The surface covered by this 80-residue minibinder lay on a bacterial amidohydrolase-related domain-containing protein. It comprised a largely hydrophobic face of the target's first helix, the edge of a neighbouring β-strand, and a nearby loop running into a second helix.

Target sequence: MLLRFGLHCALRLGKPLQLHVGFGDRDADLRTANPLYLREFLQQAGDTPIVLLHCYPYEREAGYLAQAFNHVYVDGGLTITHLGARAPAFIARLVELAPFRKIVYSSDGYGPAELHYLGAALWRTGLHRVLQGFVEDGEWSEADAIRVVDLIARGTAARIYRI

Starting binder: HHFPYAGMRIRINLDDDGDGAEWVELSFGPDGVTIVIGLSDDDDGDEDDPIRMHFDLNDPKDAELARQVIELIFELLRRR

Here is the predicted structure of the unmutated complex.
Amino acid sequence: MLLRFGLHCALRLGKPLQLHVGFGDRDADLRTANPLYLREFLQQAGDTPIVLLHCYPYEREAGYLAQAFNHVYVDGGLTITHLGARAPAFIARLVELAPFRKIVYSSDGYGPAELHYLGAALWRTGLHRVLQGFVEDGEWSEADAIRVVDLIARGTAARIYRI
Amino acid sequence: HHFPYAGMRIRINLDDDGDGAEWVELSFGPDGVTIVIGLSDDDDGDEDDPIRMHFDLNDPKDAELARQVIELIFELLRRR
């Protein structure tokens, strides 16, 4: 299959691969956009970082893969801006299994700078709201929740993309 | 019993600096595959349009050409 051939050609570059999974552009059949079908490829990818972009409505499956594979990361991407006020629910489902260190936000290089700033703001706010439940249980301080959001999101991107 | 993964977009940033100015993208979908290459080669600073190629994978001749072009593009990029 040409897709599998393309994936393996791309691996030869030795650079991080960004794979758009789940909800995305165009006419893609959402039934087949489940990232769990990538399992065999992920086993064969070696140490190459693989970033699963968007992921909705498969954010739990993507989070599982990030937990199961050392080189797999998840980036909500444009899903965050599309969901808007519902972004915290998406983030809550993602972090059920995904380690915080495997979670990235990038703007996907899409659109004008204003969209990049809005997406980053929605991500930080949404993740903070999810972590606020931990704060209300007395396990985390509010300042630590904010610090974790900033460190994990930016630190992971810096490691993968050398930013 | 294998359920094929029918649609995907694969993107790779080519810059060592990480600024995203140079990249390659494969977009697989029901219409076929689109290959997009963004390279920062502009001498005078304006944004250049990316190189874009599309192949109809329902046409066997186009499908074979797409395979050859994908292989060639990634080999050339690997040698950089």

Every structure and outcome here was computed, and none was measured in an assay.

At the start, the binder's first strand paired with target Q18 and H20, while its second strand and helix lay against the target's first helix. Each trial made substitutions in the best binder so far, called the working design, and was compared with it.

## Trial 1: I10V, N13P, D17S

On the binder's first strand, I10 packed against target L7 and L19, and N13 grazed K15 and Q18. Binder D17, in a loop, had no lasting contact. The predicted effect was strongly negative. V10 kept both leucine partners and P13 rested on Q18, but binder M8 lost target L19 and binder I12 lost L13. Proline lacks a backbone NH and may have distorted the strand, though valine's smaller size could also have mattered.

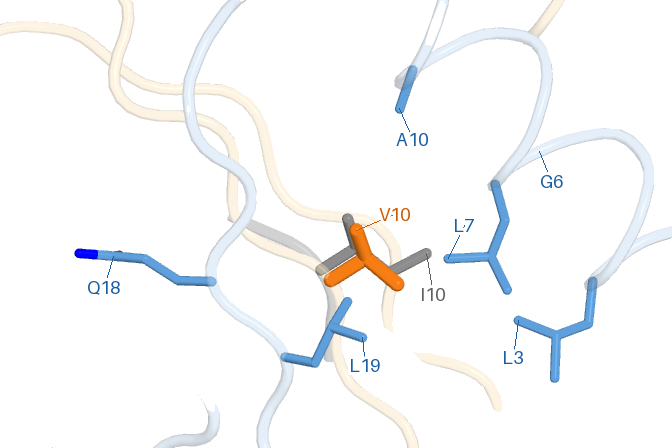
I10V beside target L7, A10 and L19, with the old side chain gray, the new one orange and target residues blue. Throughout, dashed lines are the polar contacts of just the one model drawn; the text follows the consensus of the predictions, so the two can differ.

## Trial 2: I12F, P30R

Binder I12 sat on the first strand against target A10, L13, K15 and L17, while the loop residue P30 only brushed D27. This pair was predicted to be severely damaging, and no reliable binding arrangement emerged. A phenyl ring may have been too large for the space between the target's helix and strand, but P30R could have contributed.

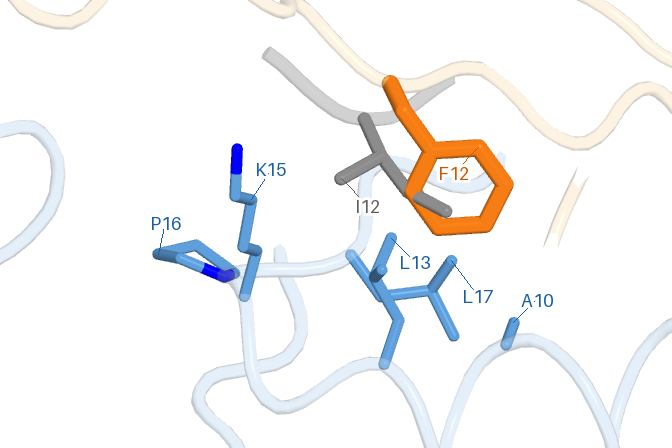
I12F with target A10, L13, K15 and L17.

## Trial 3: A6M, M8L, R11T

In the binder's N-terminal loop, A6 scarcely reached target T32. On the first strand, M8 packed against target L3, L19 and L38, and R11 lay on Q18 and paired with its backbone. The modelled interface improved, and all three substitutions entered the working design.

M6 reached target T32, A33, Y37 and L38, while L8 settled against L3 and L7. T11 preserved the backbone pairing and added a hydrogen bond to target H20. Methionine plausibly filled space that alanine had left empty, and threonine suits β-strands, but their contributions were not separated.

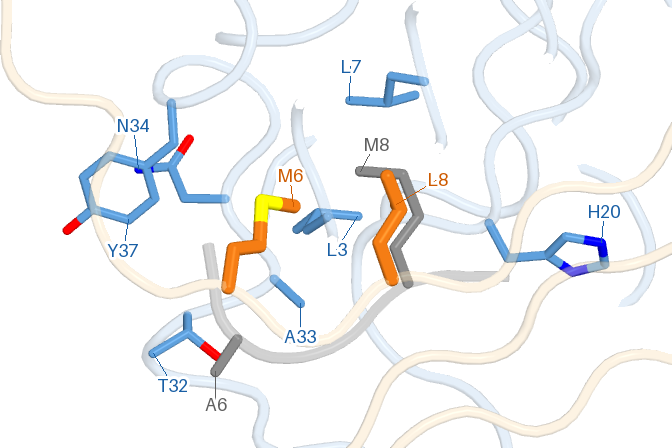
M8L and A6M with target L3, L7, T32, A33 and Y37.

## Trial 4: P4V, I10Y

Binder P4 rested on target Y37 from the N-terminal loop, and I10 lay against L7 and L19. The substitutions were predicted to be highly deleterious, leaving the binder without a dependable placement. Tyrosine may have forced too much bulk and a polar hydroxyl between the leucines, and removing proline may have loosened the loop.

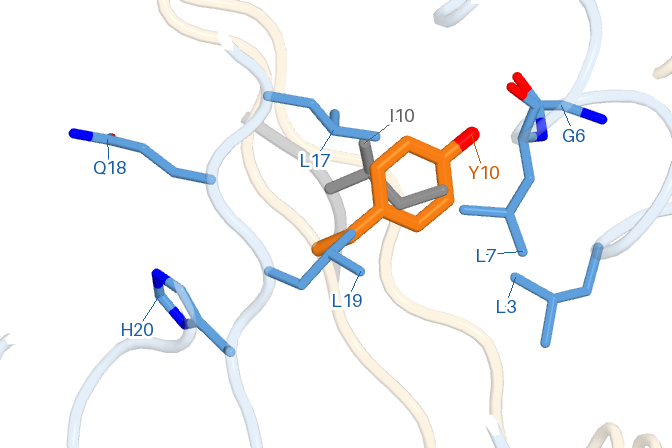
I10Y with target L7, L17 and L19.

## Trial 5: M6H, L8K, R9H

Binder M6 covered target T32, A33, Y37 and L38, and L8 touched L3 and L7. Next along the strand, R9 paired with the backbone of target H20, also hydrogen-bonded to and packed on that residue, and formed a salt bridge with D25. The modelled interface deteriorated sharply, with no credible complex to inspect. Lysine among leucines probably carried a cost for burying charge, while the histidines offered neither methionine's flexible hydrophobic chain nor arginine's dependable charge.

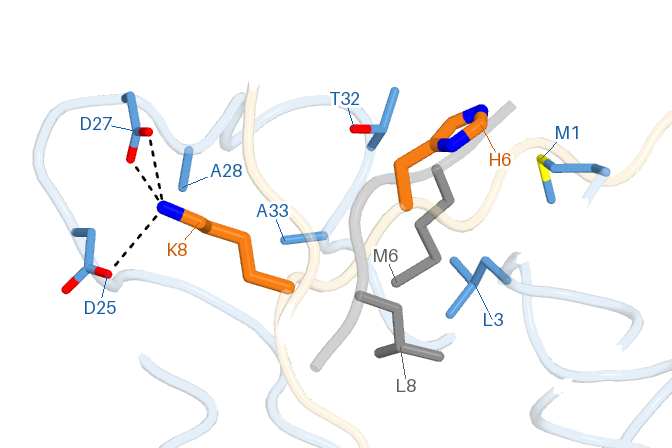
L8K and M6H with target L3, D25, T32 and A33.

## Trial 6: I10L, L14E

Binder I10 contacted target L7 and L19, and L14, in the loop after the strand, skimmed L13 and K15. The predicted effect was negative and large, and the binder's position became uncertain. Leucine matches isoleucine in size but branches farther from the backbone, so shape may have mattered. The new charge at position 14 was another possible cause.

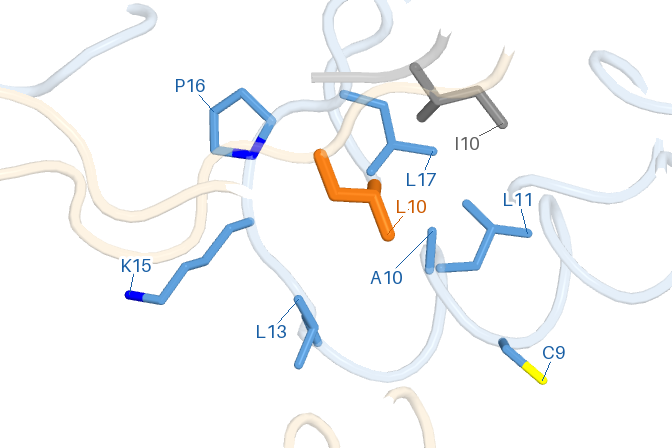
I10L overlaid on the earlier design's pose, with target A10, L13 and L17.

## Trial 7: Y5R, M6F, I12E

By now the binder's loop residue Y5 only grazed target T32. M6 still lay on T32, A33, Y37 and L38, and I12 on A10, L13, K15 and L17. Together the substitutions were predicted to be very damaging, and no trustworthy pose was found. Glutamate seemed a poor match for the mostly hydrophobic surroundings of position 12, despite the nearby lysine, and a rigid ring at 6 may have fitted less readily than methionine.

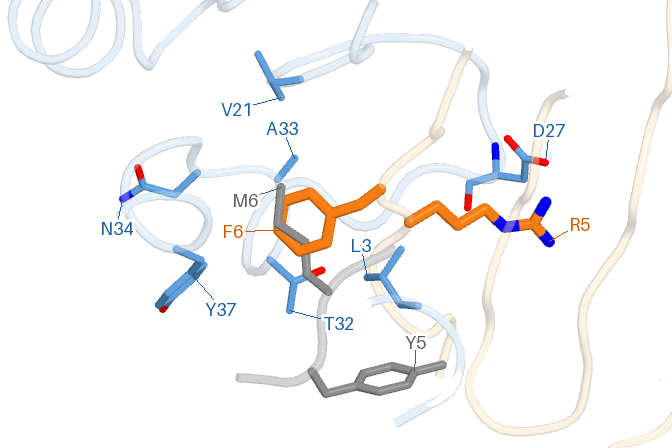
M6F and Y5R overlaid on the earlier design's pose, with target T32, A33, N34 and Y37.

## Trial 8: G7D, I12V

Binder G7, just before the first strand, made only glancing contact with target T32, while I12 packed against A10, L13, K15 and L17. The pair was predicted to be beneficial and was carried into the working design.

D7 packed on target A28, hydrogen-bonded to the backbone of D29, and used its own backbone to bond with T32. V12 kept all its predecessor's partners except A10. Binder F3 gained a backbone hydrogen bond to target E40, while M6 lost T32. Replacing flexible glycine may have steadied the loop, and valine preserved a compact, β-branched side chain at 12. Either could have supplied the gain.

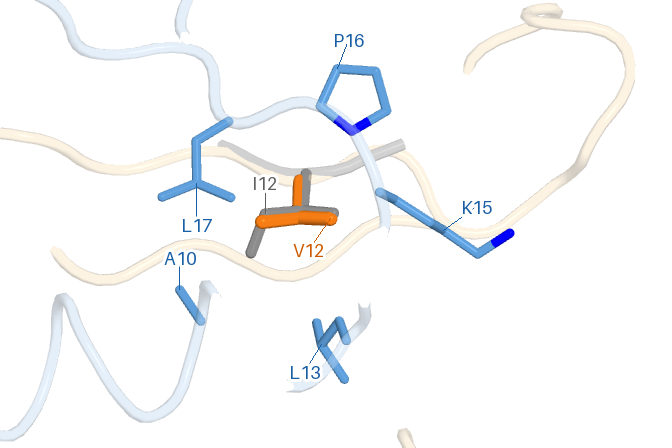
I12V with target A10, L13, K15 and L17.

## Trial 9: F3H, V24L, D41E

Binder F3 now nestled among target M1, L3, R4, L7, L38 and F41, with its backbone bonded to E40. V24, on the second strand, hardly touched target L13, and the loop residue D41 had no stable partner. The predicted effect was negative. H3 held no persistent contact, L24 remained marginal and E41 stayed uninvolved, while binder V12 lost target L17. Losing the phenylalanine's packing was one possible cause, though the larger residue at 24 might also have disturbed the binder's sheet.

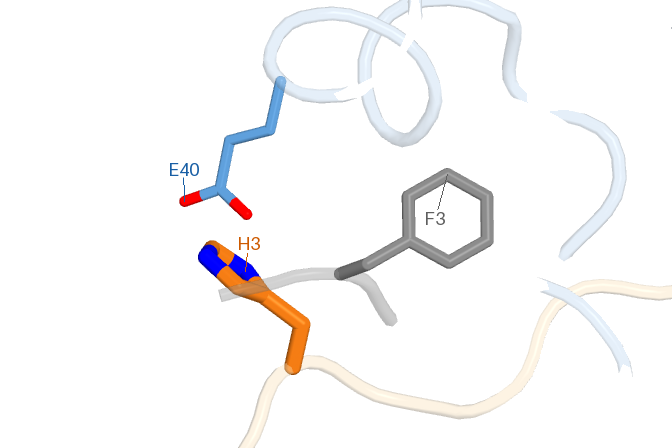
F3H near target E40, with the old binder overlaid on the new pose.

## Trial 10: R9K, S40T, D41E

Binder R9 engaged target H20 and D25, whereas the loop residues S40 and D41 made no regular contact. These substitutions were predicted to be neutral and were not kept. K9 lost the extra hydrogen bond to H20 but retained the backbone pairing, packing and salt bridge, suggesting that a long, positive side chain was enough. T40 and E41 stayed out of the interface.

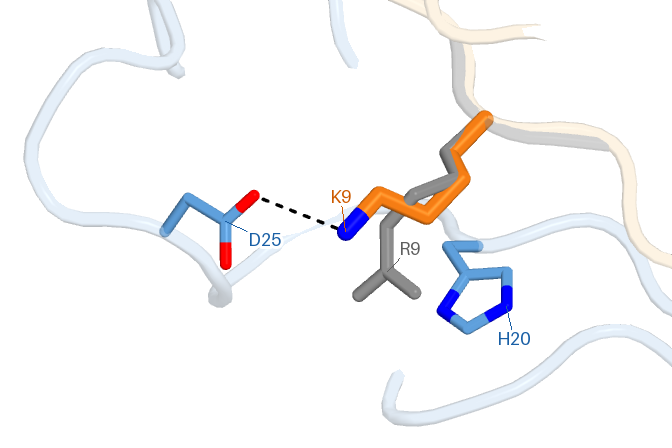
R9K with target H20 and D25.

## Trial 11: R9Q, F74W

Binder R9 bridged to target D25 and bonded with H20, while F74, on the binder's helix, covered C9, A10 and L13. The modelled interface deteriorated greatly. Q9 kept the H20 interactions but lost the salt bridge. W74 touched the same three residues, although binder R78 lost contact with target R12. The contrast with lysine pointed to the missing charge, but crowding by tryptophan could not be excluded.

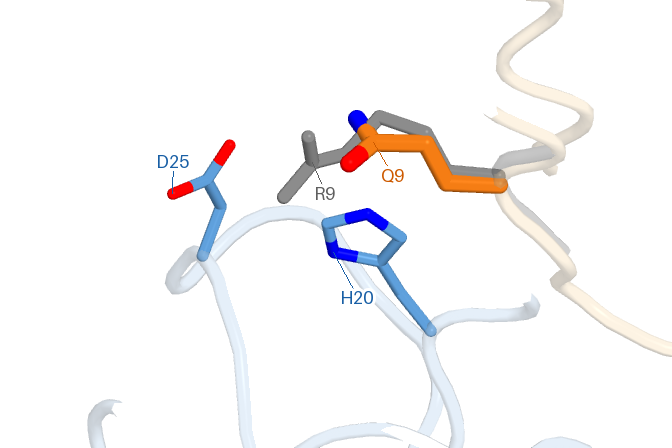
R9Q with target H20 and D25.

## Trial 12: P4N, T11R, F74V

Binder P4 lay on target Y37, T11 bonded with Q18 and H20, and F74 packed against C9, A10 and L13. The combination was predicted to be deleterious. N4 moved to target M1, R11 kept only the Q18 backbone pairing, and V74 traded A10 for R12. Binder F3 also lost target E40 and F41. A new salt bridge from binder E75 to target R12 apparently did not offset these scattered losses.

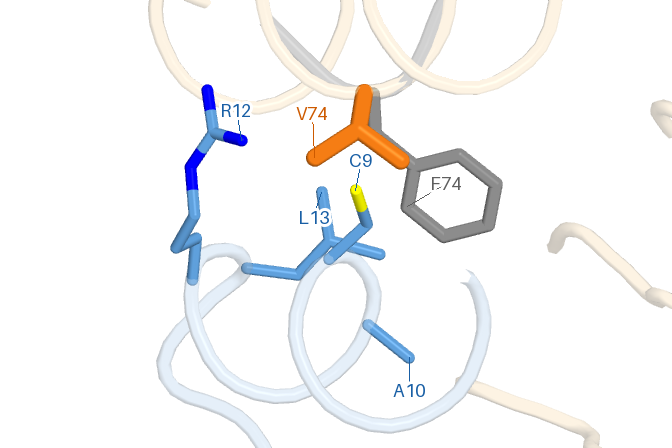
F74V with target C9, A10, R12 and L13.

## Trial 13: R9K, A21P

Binder R9 held its contacts with target H20 and D25, and A21 sat in a loop with no consistent target contact. Both substitutions together were predicted to be tolerated, with no gain, so the working design stood. K9 again kept the salt bridge and backbone pairing, supporting the case for positive charge, and P21 made no lasting contact. Binder D16 lost its salt bridge to target K15, while other hydrogen bonds came and went.

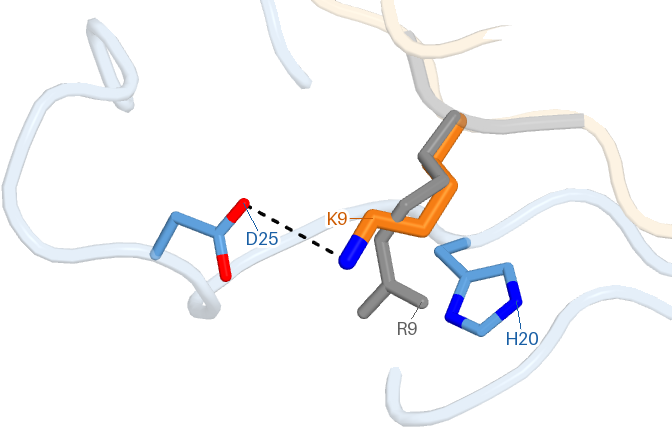
R9K beside target H20 and D25.

## Trial 14: F3Y, M6I, F28Y

Binder F3 occupied the patch around target L3, L7, L38 and F41, and M6 touched L3, A33, Y37 and L38. On the second strand, F28 lay against target L2 and L3. This set was predicted to be damaging. Y3 merely brushed M1, and I6 exchanged A33 for T32. Y28 kept its packing and added a hydrogen bond to the backbone of L2. A hydroxyl at 3 or branching at 6 may have unsettled the loop.

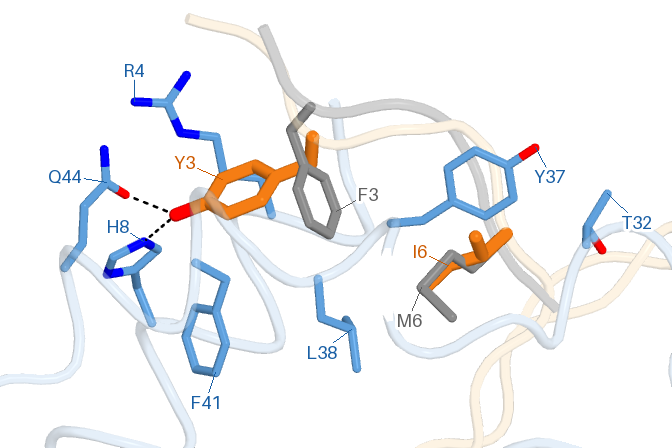
F3Y and M6I with target R4, T32, Y37, L38 and F41.

## Trial 15: F3H, D7S

Binder F3 made its broad packing contacts and backbone bond to target E40, while D7 engaged A28, D29 and T32. The predicted effect was neutral, and neither substitution was adopted. H3 only grazed target R4. S7 kept aspartate's contacts and added a backbone-to-backbone bond with T32, and binder L8 gained target L19. Either these gains compensated, or F3 mattered less than its many contacts implied. F3H therefore could not simply be blamed for trial 9.

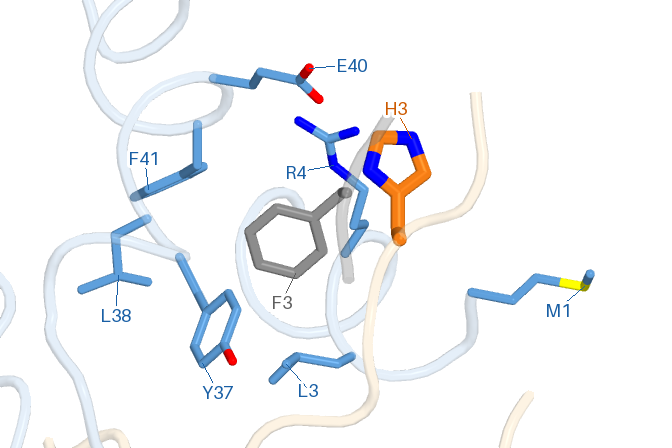
F3H with target L3, R4, L38, E40 and F41.

## Trial 16: M6D, R67L

Binder M6 packed against target L3, A33, Y37 and L38, and the helix residue R67 lay along L2 and F5. The modelled interface deteriorated. L67 retained both partners, but D6 was left with just a faint touch on L3. Binder F3 lost target E40 and F41, and binder D7 lost its bond to D29. A short, charged side chain at 6 probably could not hold the loop against this hydrophobic patch.

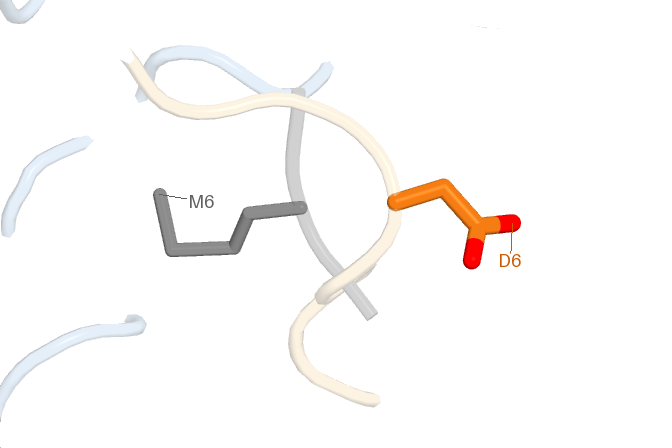
M6D, with the old binder overlaid on the new pose and no target residue close enough to draw.

## The overall best design

The design from trial 8 finished best, carrying A6M, G7D, M8L, R11T and I12V. It was predicted to be far better than the start, with a confidently modelled interface.

Final binder: HHFPYMDLRITVNLDDDGDGAEWVELSFGPDGVTIVIGLSDDDDGDEDDPIRMHFDLNDPKDAELARQVIELIFELLRRR

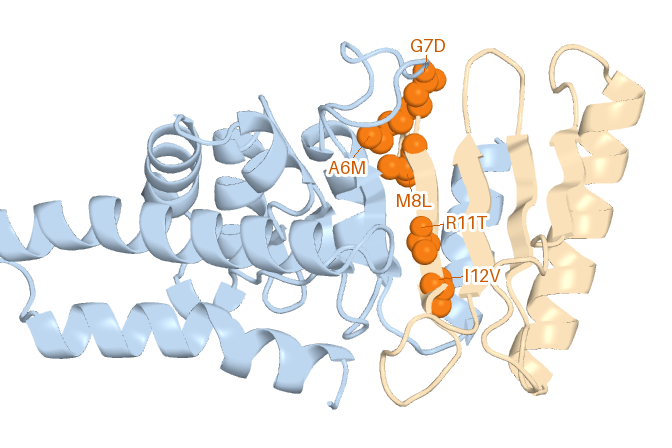
The final complex, with the target pale blue, the binder pale orange and side chains that differ from the start as orange spheres.

Because every trial combined substitutions, the preferences at individual positions remained inferences. The predictions favored a binder strand paired with target Q18 and H20, with hydrophobic side chains facing the target's first helix: leucine at 8, isoleucine at 10, and valine or isoleucine at 12. Between them, they favored arginine or lysine at 9 for target D25, and threonine at 11 for H20.

In the binder's N-terminal loop, they favored methionine at 6 against target Y37 and L38, and aspartate or serine at 7 beside D29 and T32. The evidence for phenylalanine at 3 was mixed. Binder L26, F28, I70 and F74 completed the hydrophobic cover over the target's first helix.

The predictions argued against charge at binder positions 6, 8 and 12, aromatic bulk at 10 and 12, and loss of the positive charge at 9. Position 10 called for particular caution, since even valine and leucine appeared there only in designs predicted to be much worse.